# Design review: a nanobody against a LexA repressor DNA-binding domain-containing protein

The starting nanobody covered a patchwork of loops, strand residues and a helix on its target, a LexA repressor DNA-binding domain-containing protein from Bacteria candidate phyla. This surface had a largely hydrophobic middle, flanked by a polar patch and the N-terminal loop.

Target sequence: MKQQTNKNNYWNEPIMKDGLLVEISPVDWQTLTALAAYINEQGKCSPSLEDLCAVLGLADIASVSKRLSKLEKKTFEGLPVVTINRSKKLNNKGVWVYSNNKYQLHPAILTIFSLSLARKSHQTSRGD

Starting nanobody: EVQLQESGGGLVQAGGSLRLSCAASGSISSNSIMGWYRQAPGKQREVVAVILSDGTALYVDSVKGRFTISRDNAKNTVYLQMNSLKPEDTAVYYCNVKHLGEGGAEEWGKGTLVTVSS

This is the structural model for those sequences.
Amino acid sequence: MKQQTNKNNYWNEPIMKDGLLVEISPVDWQTLTALAAYINEQGKCSPSLEDLCAVLGLADIASVSKRLSKLEKKTFEGLPVVTINRSKKLNNKGVWVYSNNKYQLHPAILTIFSLSLARKSHQTSRGD
Amino acid sequence: EVQLQESGGGLVQAGGSLRLSCAASGSISSNSIMGWYRQAPGKQREVVAVILSDGTALYVDSVKGRFTISRDNAKNTVYLQMNSLKPEDTAVYYCNVKHLGEGGAEEWGKGTLVTVSS
């Protein structure tokens, strides 16, 4: 076993060596990229289905839901590609409604997008 | 430079428990992913569990409900509580740290042997 005692760049190994692009279809990758536009440093995000619908250019929320359902069944190296936590809350009329889903991206996918997160934190529109 | 040292491996009978520890010497990023991997003889190294700095844990299906990963960020230490051990869990267990951000770095421990006898 090679020891990796020096810093090296591992962000591309899921793609170059581990078959990430074989496991994730183009549609799945598009959906993951839409989620990644909202992630924090921990790879968590909570966009609404409407936000995802708009970003993906889809006609309705049902289409987004179908993509998410297929995506969450996929694994890479034995871990889920995305973990989706669904929850409900009472609205001000006393009716149970779904809150925005809470998403956690796979560590390998988070690693790929974390390079752009460092640059986004210096260029965020909220920091304008 | 960060060095990882595993401990807690050993011989245990099926159904038994072990707790692995891995301490990092030196500074690790507050935005790091720590994890446990294992390699059985003649097989490729595989992920067992990972834990993000906020405590979010992810597990492969074969260990869900039996293994628990945790971390102590103040001590730069990650733990793996292994319960209901099976002979199939026999492997060298490696600690891993991935530092997120530009130029990311990865460190591996030297491994600790876990043997589960039937």

Numbering runs sequentially along each chain and follows no antibody scheme. CDR1 and CDR2 faced target Q42, K44, Q104 and P107, while the framework met the target loop from E77 to L79. CDR3 reached target K7, Y10, L110 and T111. All structures and changes in binding came from computation, not experiment. Each mutant was compared with the parent sequence, meaning the best design up to that point.

## Mutant 1: position 54

The mutation was D to M at position 54 in CDR2, where the aspartate lay against target Q42 and formed a salt bridge with target K44. The result was a large predicted loss. The nanobody could no longer be placed reliably, probably because methionine lacks the charge to pair with lysine.

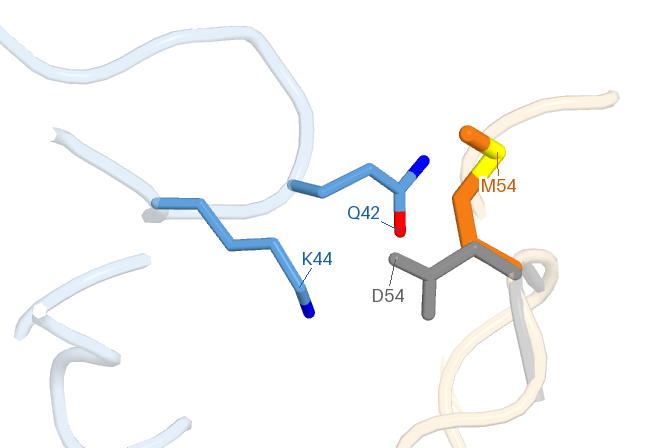
D to M at position 54, overlaid on the parent's pose, with the old side chain gray, the new one orange and target Q42 and K44 blue. Here and below, any dashes link polar atoms that lie close in one sampled model; only those that persist from model to model count as bonds in the text.

## Mutant 2: position 58

L to N at position 58 replaced a CDR2 leucine resting on target L79 and P107. The modelled interaction got far weaker, and no dependable pose emerged. A polar amide was likely a poor partner for these nonpolar residues.

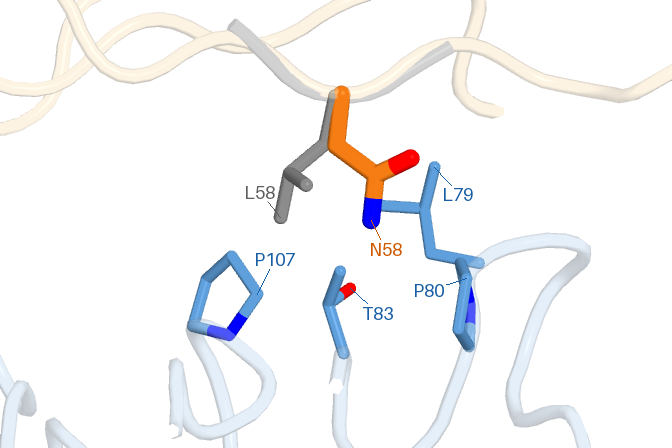
L to N at position 58, overlaid on the parent's pose near target L79, P80, T83 and P107.

## Mutant 3: positions 98, 105 and 106

CDR3 received K to L at position 98, A to T at position 105 and E to Q at position 106. Binder A105 had touched target K7, while K98 and E106 met target Y10, with E106 also near the like-charged target E13.

Predicted binding was essentially unchanged, and the parent sequence stayed. L98 and Q106 still met target Y10, and T105 grazed target N8. Binder G104 gained a backbone hydrogen bond with target Y10, while D54 lost contact with target Q42. Removing the possible repulsion brought no net benefit in this combination.

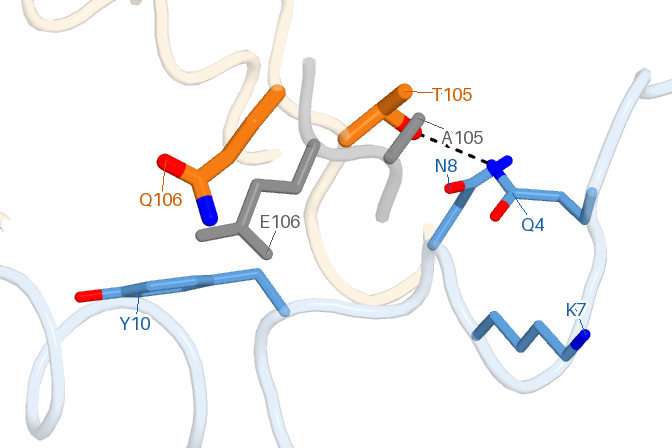
E to Q at position 106 and A to T at position 105, with target K7, N8 and Y10.

## Mutant 4: positions 52, 59 and 103

This mutant combined L to S at position 52, Y to S at position 59 and G to R at position 103. The old contacts were faint: L52 with target Q42, K44 and Q104, Y59 with target G78 and L79, and G103 with target N8, N9 and L115.

It underperformed badly in silico and had no trustworthy pose. Such light contacts did not explain the loss, though the serines may have left CDR2 less well supported.

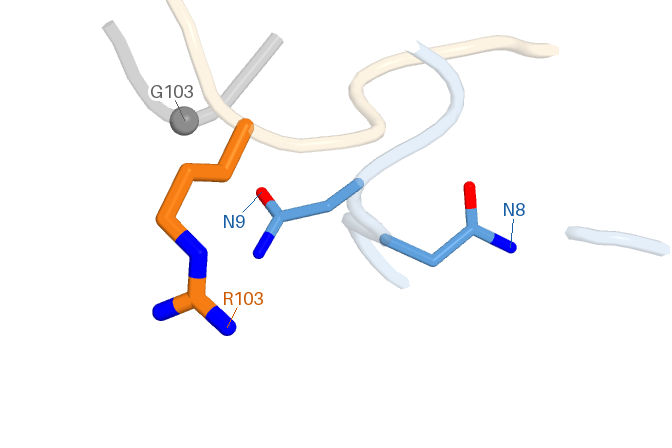
G to R at position 103, overlaid on the parent's pose near target N8 and N9.

## Mutant 5: positions 31, 54 and 101

N to F at position 31 came with D to E at position 54 and G to L at position 101. N31 had hydrogen-bonded to target Q42, D54 had paired with target K44, and G101 had brushed target S114 and L115.

The set was predicted to diminish binding and left the pose uncertain. Keeping the charge at position 54 was not enough. Glutamate's extra length or either bulky newcomer could have been responsible.

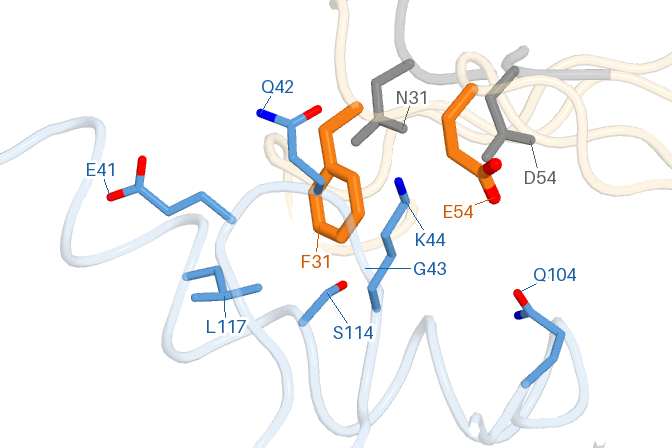
N to F at position 31 and D to E at position 54, with target E41, Q42 and K44.

## Mutant 6: positions 54, 56 and 58

CDR2 took D to T at position 54, T to S at position 56 and L to F at position 58. D54 and T56 had both bonded to target K44, T56 also touched target Q104, and L58 covered target L79 and P107.

A large predicted loss followed, with no reliable placement. Removal of the salt bridge was a plausible cause, although it was not isolated here.

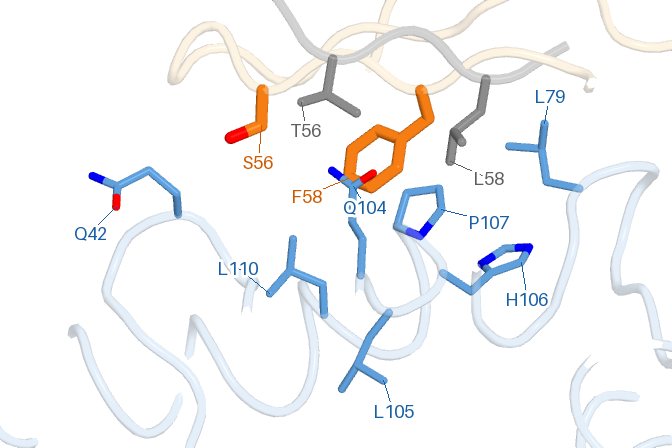
L to F at position 58 and T to S at position 56, with target L79, Q104 and P107.

## Mutant 7: positions 31, 50 and 56

The mutations were N to D at position 31, V to T at position 50 and T to H at position 56. N31 and T56 had hydrogen-bonded to target Q42 and K44 respectively, and V50 had skimmed target L79 and P107.

Together they were expected to hurt greatly, and the complex could not be modelled with confidence. Histidine may have disturbed the bond to target K44, or threonine may have been too polar for its surroundings.

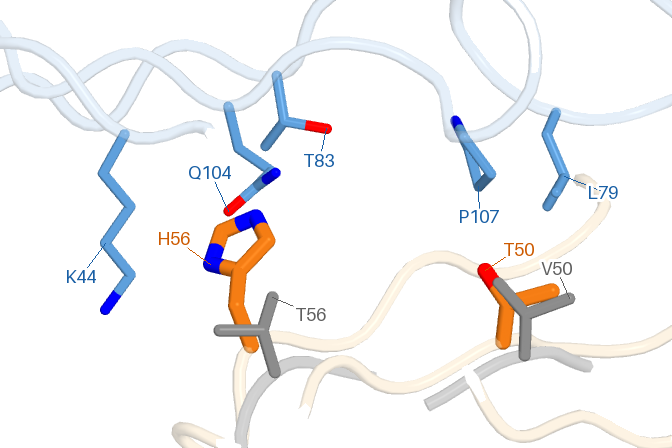
T to H at position 56 and V to T at position 50, with target K44, L79, Q104 and P107.

## Mutant 8: positions 59, 101 and 102

Y to N at position 59 accompanied G to A at position 101 and E to F at position 102. Y59 had grazed target G78 and L79, G101 had grazed target S114 and L115, and E102 had no consistent partner.

The modelled interaction got weaker. F102 nevertheless settled against target R119 and binder N31 against target E41, while N59 and A101 stayed marginal. The contacts did not account for the decline.

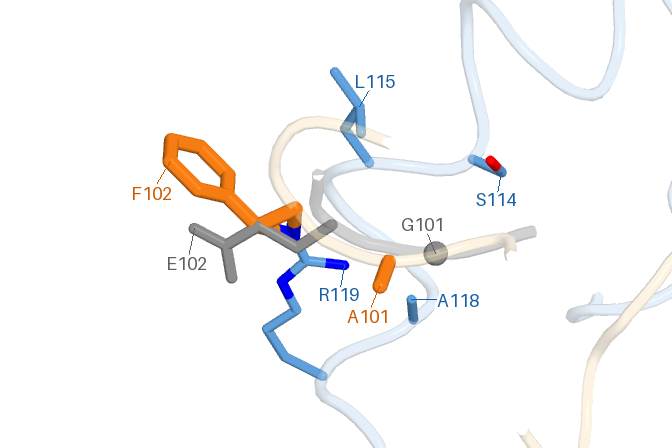
E to F at position 102 and G to A at position 101, with target L115, A118 and R119.

## Mutant 9: position 54

D to G at position 54 removed the side chain that met target Q42 and K44. This was predicted to diminish binding sharply, and no clear pose remained. With both methionine and glycine faring poorly, the missing carboxylate seemed the common cause.

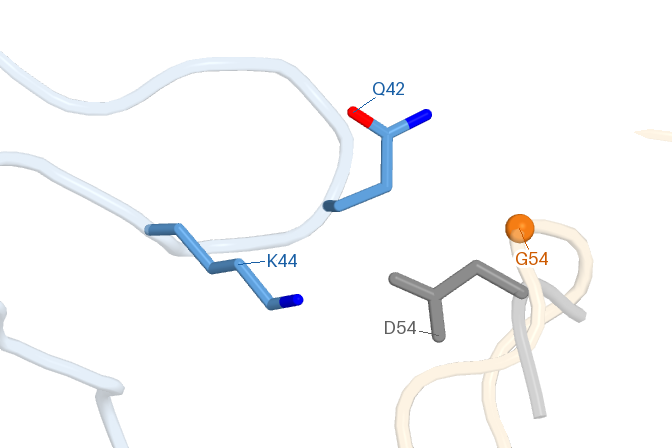
D to G at position 54, with target Q42 and K44.

## Mutant 10: positions 52, 98 and 104

This mutant carried L to Y at position 52, K to L at position 98 and G to Q at position 104. L52 had only brushed target Q42, K44 and Q104. K98 had rested on target Y10, and G104 had skimmed target N8 through Y10.

It outperformed in silico and became the parent sequence. Y52 lay against target Q104 and P107 and hydrogen-bonded to the backbone of target L105. Binder L98 and Q104 both met target Y10 and T111, and the glutamine hydrogen-bonded to target S114. Meanwhile, D54 drew away from target Q42, and L58 from target L79 and P107.

Larger side chains at positions 52 and 104 probably filled space while adding polar bonds, but no mutation could be credited individually.

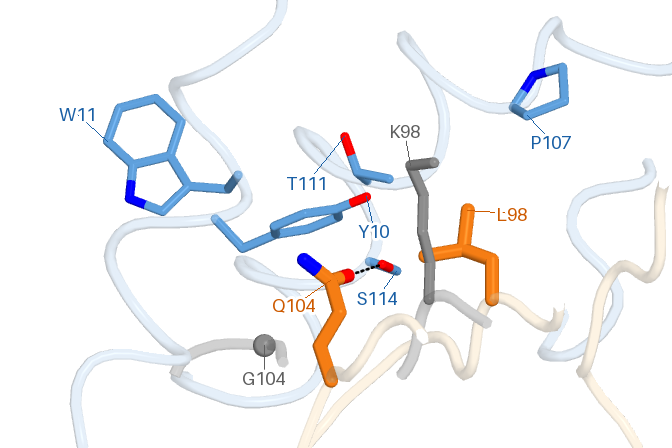
G to Q at position 104 and K to L at position 98, with target Y10, T111 and S114.

## Mutant 11: positions 30, 58 and 101

S to A at position 30 joined L to F at position 58 and G to D at position 101. The S30 backbone had hydrogen-bonded to target Q42. L58 lightly touched target L79, P80 and T83, as G101 did target S114 and A118.

The predicted loss was large and the pose unresolved. Phenylalanine at position 58, shared with mutant 6, may have been too bulky, but it was never tested alone.

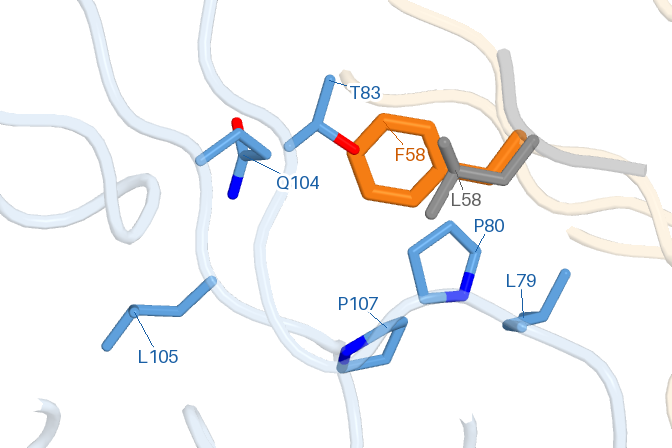
L to F at position 58, with target L79, P80, T83 and P107.

## Mutant 12: position 33

I to F at position 33 enlarged a CDR1 residue seated on target P107. The modelled interaction became much weaker. F33 kept that contact and reached target L110, but binder Q104 lost contact with target Y10. The ring may have crowded the helix and shifted CDR3.

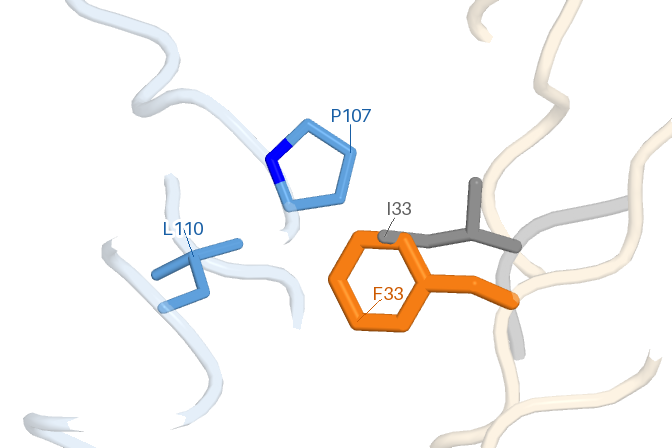
I to F at position 33, with target P107 and L110.

## Mutant 13: position 30

S to Q at position 30 altered the CDR1 residue whose backbone bonded to target Q42. Predicted binding held about level, and the mutation was not kept. Q30 merely grazed target Q42, while L98 gained contact with target P107. The backbone bond was apparently dispensable or compensated for.

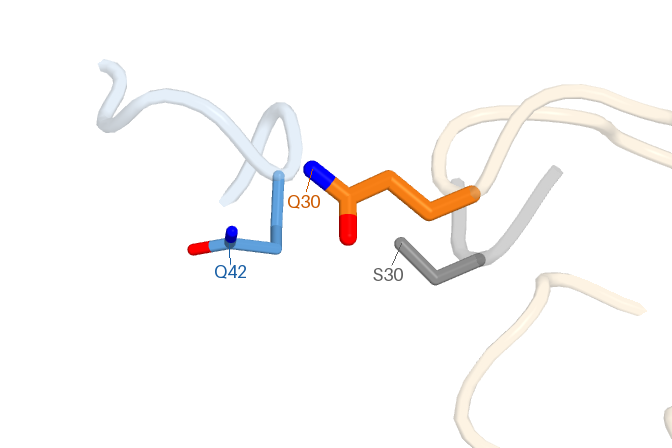
S to Q at position 30, with target Q42.

## Mutant 14: positions 31, 52 and 100

N to Q at position 31 was combined with Y to T at position 52 and L to H at position 100. N31 now only brushed target E41 and Q42. Y52 engaged target Q104, L105 and P107, and L100 covered target L110 and T111.

The mutant underperformed severely in silico, without a credible pose. Threonine was probably too short to replace tyrosine, and histidine may have been too polar for the helix face.

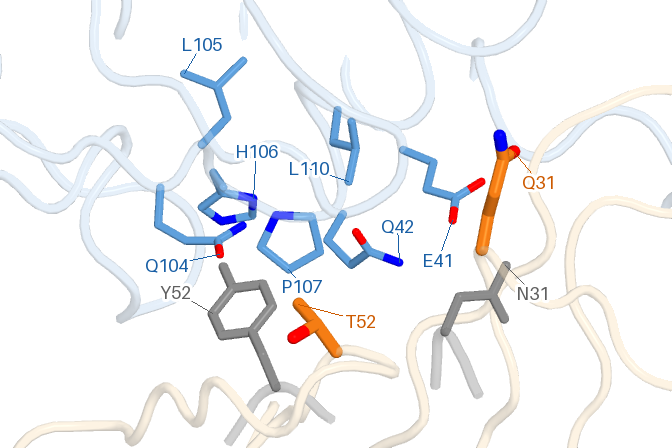
Y to T at position 52 and N to Q at position 31, with target Q42, Q104, L105 and P107.

## Mutant 15: position 106

E to D at position 106 shortened a CDR3 acid that touched and hydrogen-bonded to target Y10. It was predicted to boost binding and was carried forward.

D106 met target N9 and bonded to the backbone of target Y10. In the framework, Y37 gained contact with target Y10 and a hydrogen bond to target W11, which V47 also reached. Binder S53 lost its bond to target Q42, and binder Q104 its contact with target Y10. The target's N-terminal loop seemed to have resettled against the framework.

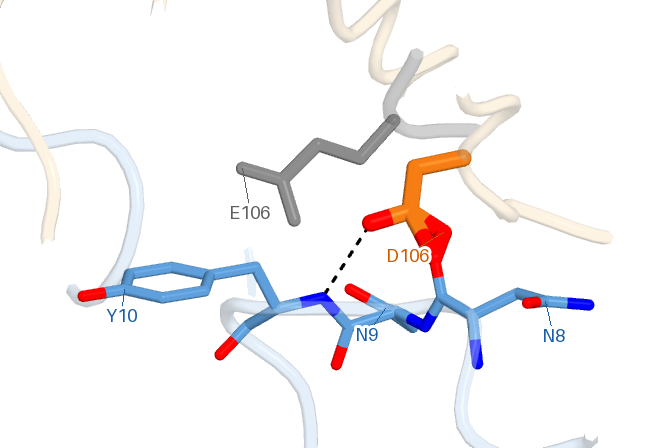
E to D at position 106, with target N8, N9 and Y10.

## Mutant 16: position 105

A to D at position 105 added a charge where alanine had grazed target N9. The mutation was expected to hurt and was dropped. D105 only skimmed target Y10, so it may have crowded negative charge beside binder D106 without gaining a partner.

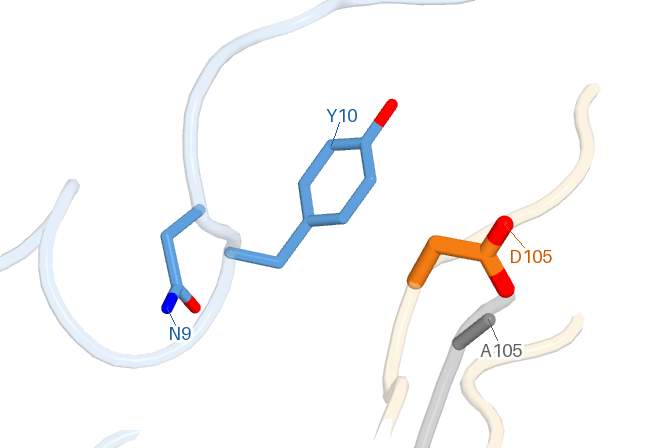
A to D at position 105, with target N9 and Y10.

## Mutant 17: positions 103, 105 and 106

The mutations were G to N at position 103, A to D at position 105 and D to E at position 106. G103 had no steady partner, A105 grazed target N9, and D106 engaged target N9 and Y10.

A predicted gain made this the parent sequence. N103 still lacked a partner, but D105 formed a salt bridge with target K7. The restored E106 lay along target N9, Y10 and W11 and hydrogen-bonded to the target backbone from Y10 to N12.

D105 and E106 had each been the poorer choice earlier, so context evidently mattered. The acids may have worked as a pair, or N103 may have reshaped CDR3.

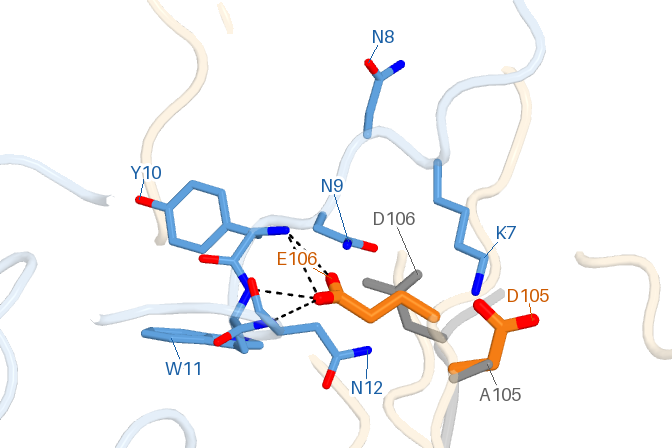
D to E at position 106 and A to D at position 105, with target K7 through N12.

## Mutant 18: positions 52, 59 and 102

Y to M at position 52 came with Y to T at position 59 and E to D at position 102. Y52 had engaged target Q104, L105 and P107, Y59 had brushed target G78 and L79, and E102 made no lasting contact.

The modelled interaction weakened. M52 retained only target Q104, while T59 and D102 stayed peripheral. Binder V60 gained target L79, but L98 and L100 loosened from target T111, and E106 from target W11. Losing tyrosine's ring and hydroxyl was a likely contributor, though not an isolated one.

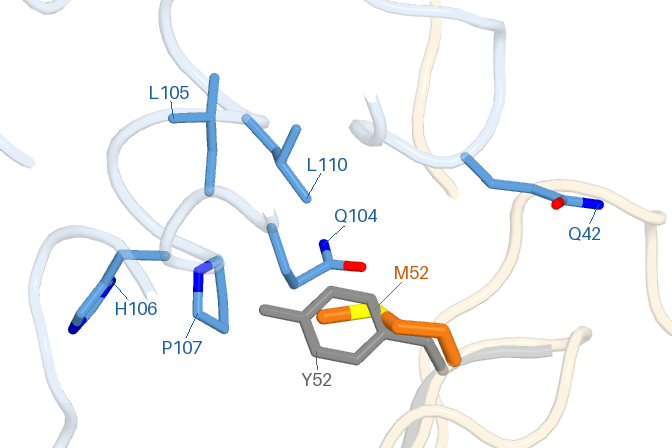
Y to M at position 52, with target Q104, L105 and P107.

## The resulting design

Mutant 17 was the best design and far outperformed the start in silico. Its net mutations were L to Y at position 52, K to L at position 98, G to N at position 103, G to Q at position 104 and A to D at position 105.

Final sequence: EVQLQESGGGLVQAGGSLRLSCAASGSISSNSIMGWYRQAPGKQREVVAVIYSDGTALYVDSVKGRFTISRDNAKNTVYLQMNSLKPEDTAVYYCNVLHLGENQDEEWGKGTLVTVSS

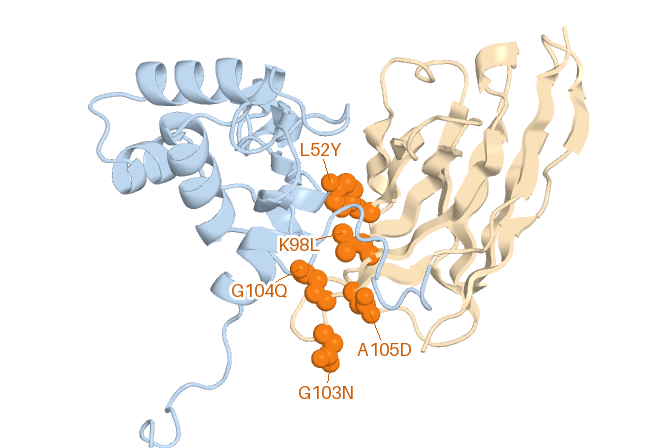
The final complex, with the target pale blue, the binder pale orange and side chains differing from the start as orange spheres.

## What this target wants from a binder

In CDR2, the predictions favored aspartate at position 54, joined by the T56 hydroxyl in holding target K44. The best designs had tyrosine at position 52, able both to cover target P107 and to bond to the backbone of target L105.

Against the target helix, the favored design used aliphatic side chains at positions 33, 98 and 100, plus a glutamine at position 104 reaching target S114. Along the N-terminal loop, it paired D105 with target K7 and E106 with the target backbone, a combination tested only alongside N103. Framework Y37, V47 and W108 gathered around that loop's aromatic residues.

Single mutations argued against removing the acid at position 54, placing phenylalanine at position 33 or asparagine at position 58, and adding D105 alone beside D106. Every mutant altering position 31, 56, 59 or 101 also brought a predicted loss, but always with other mutations present, so those warnings were less certain.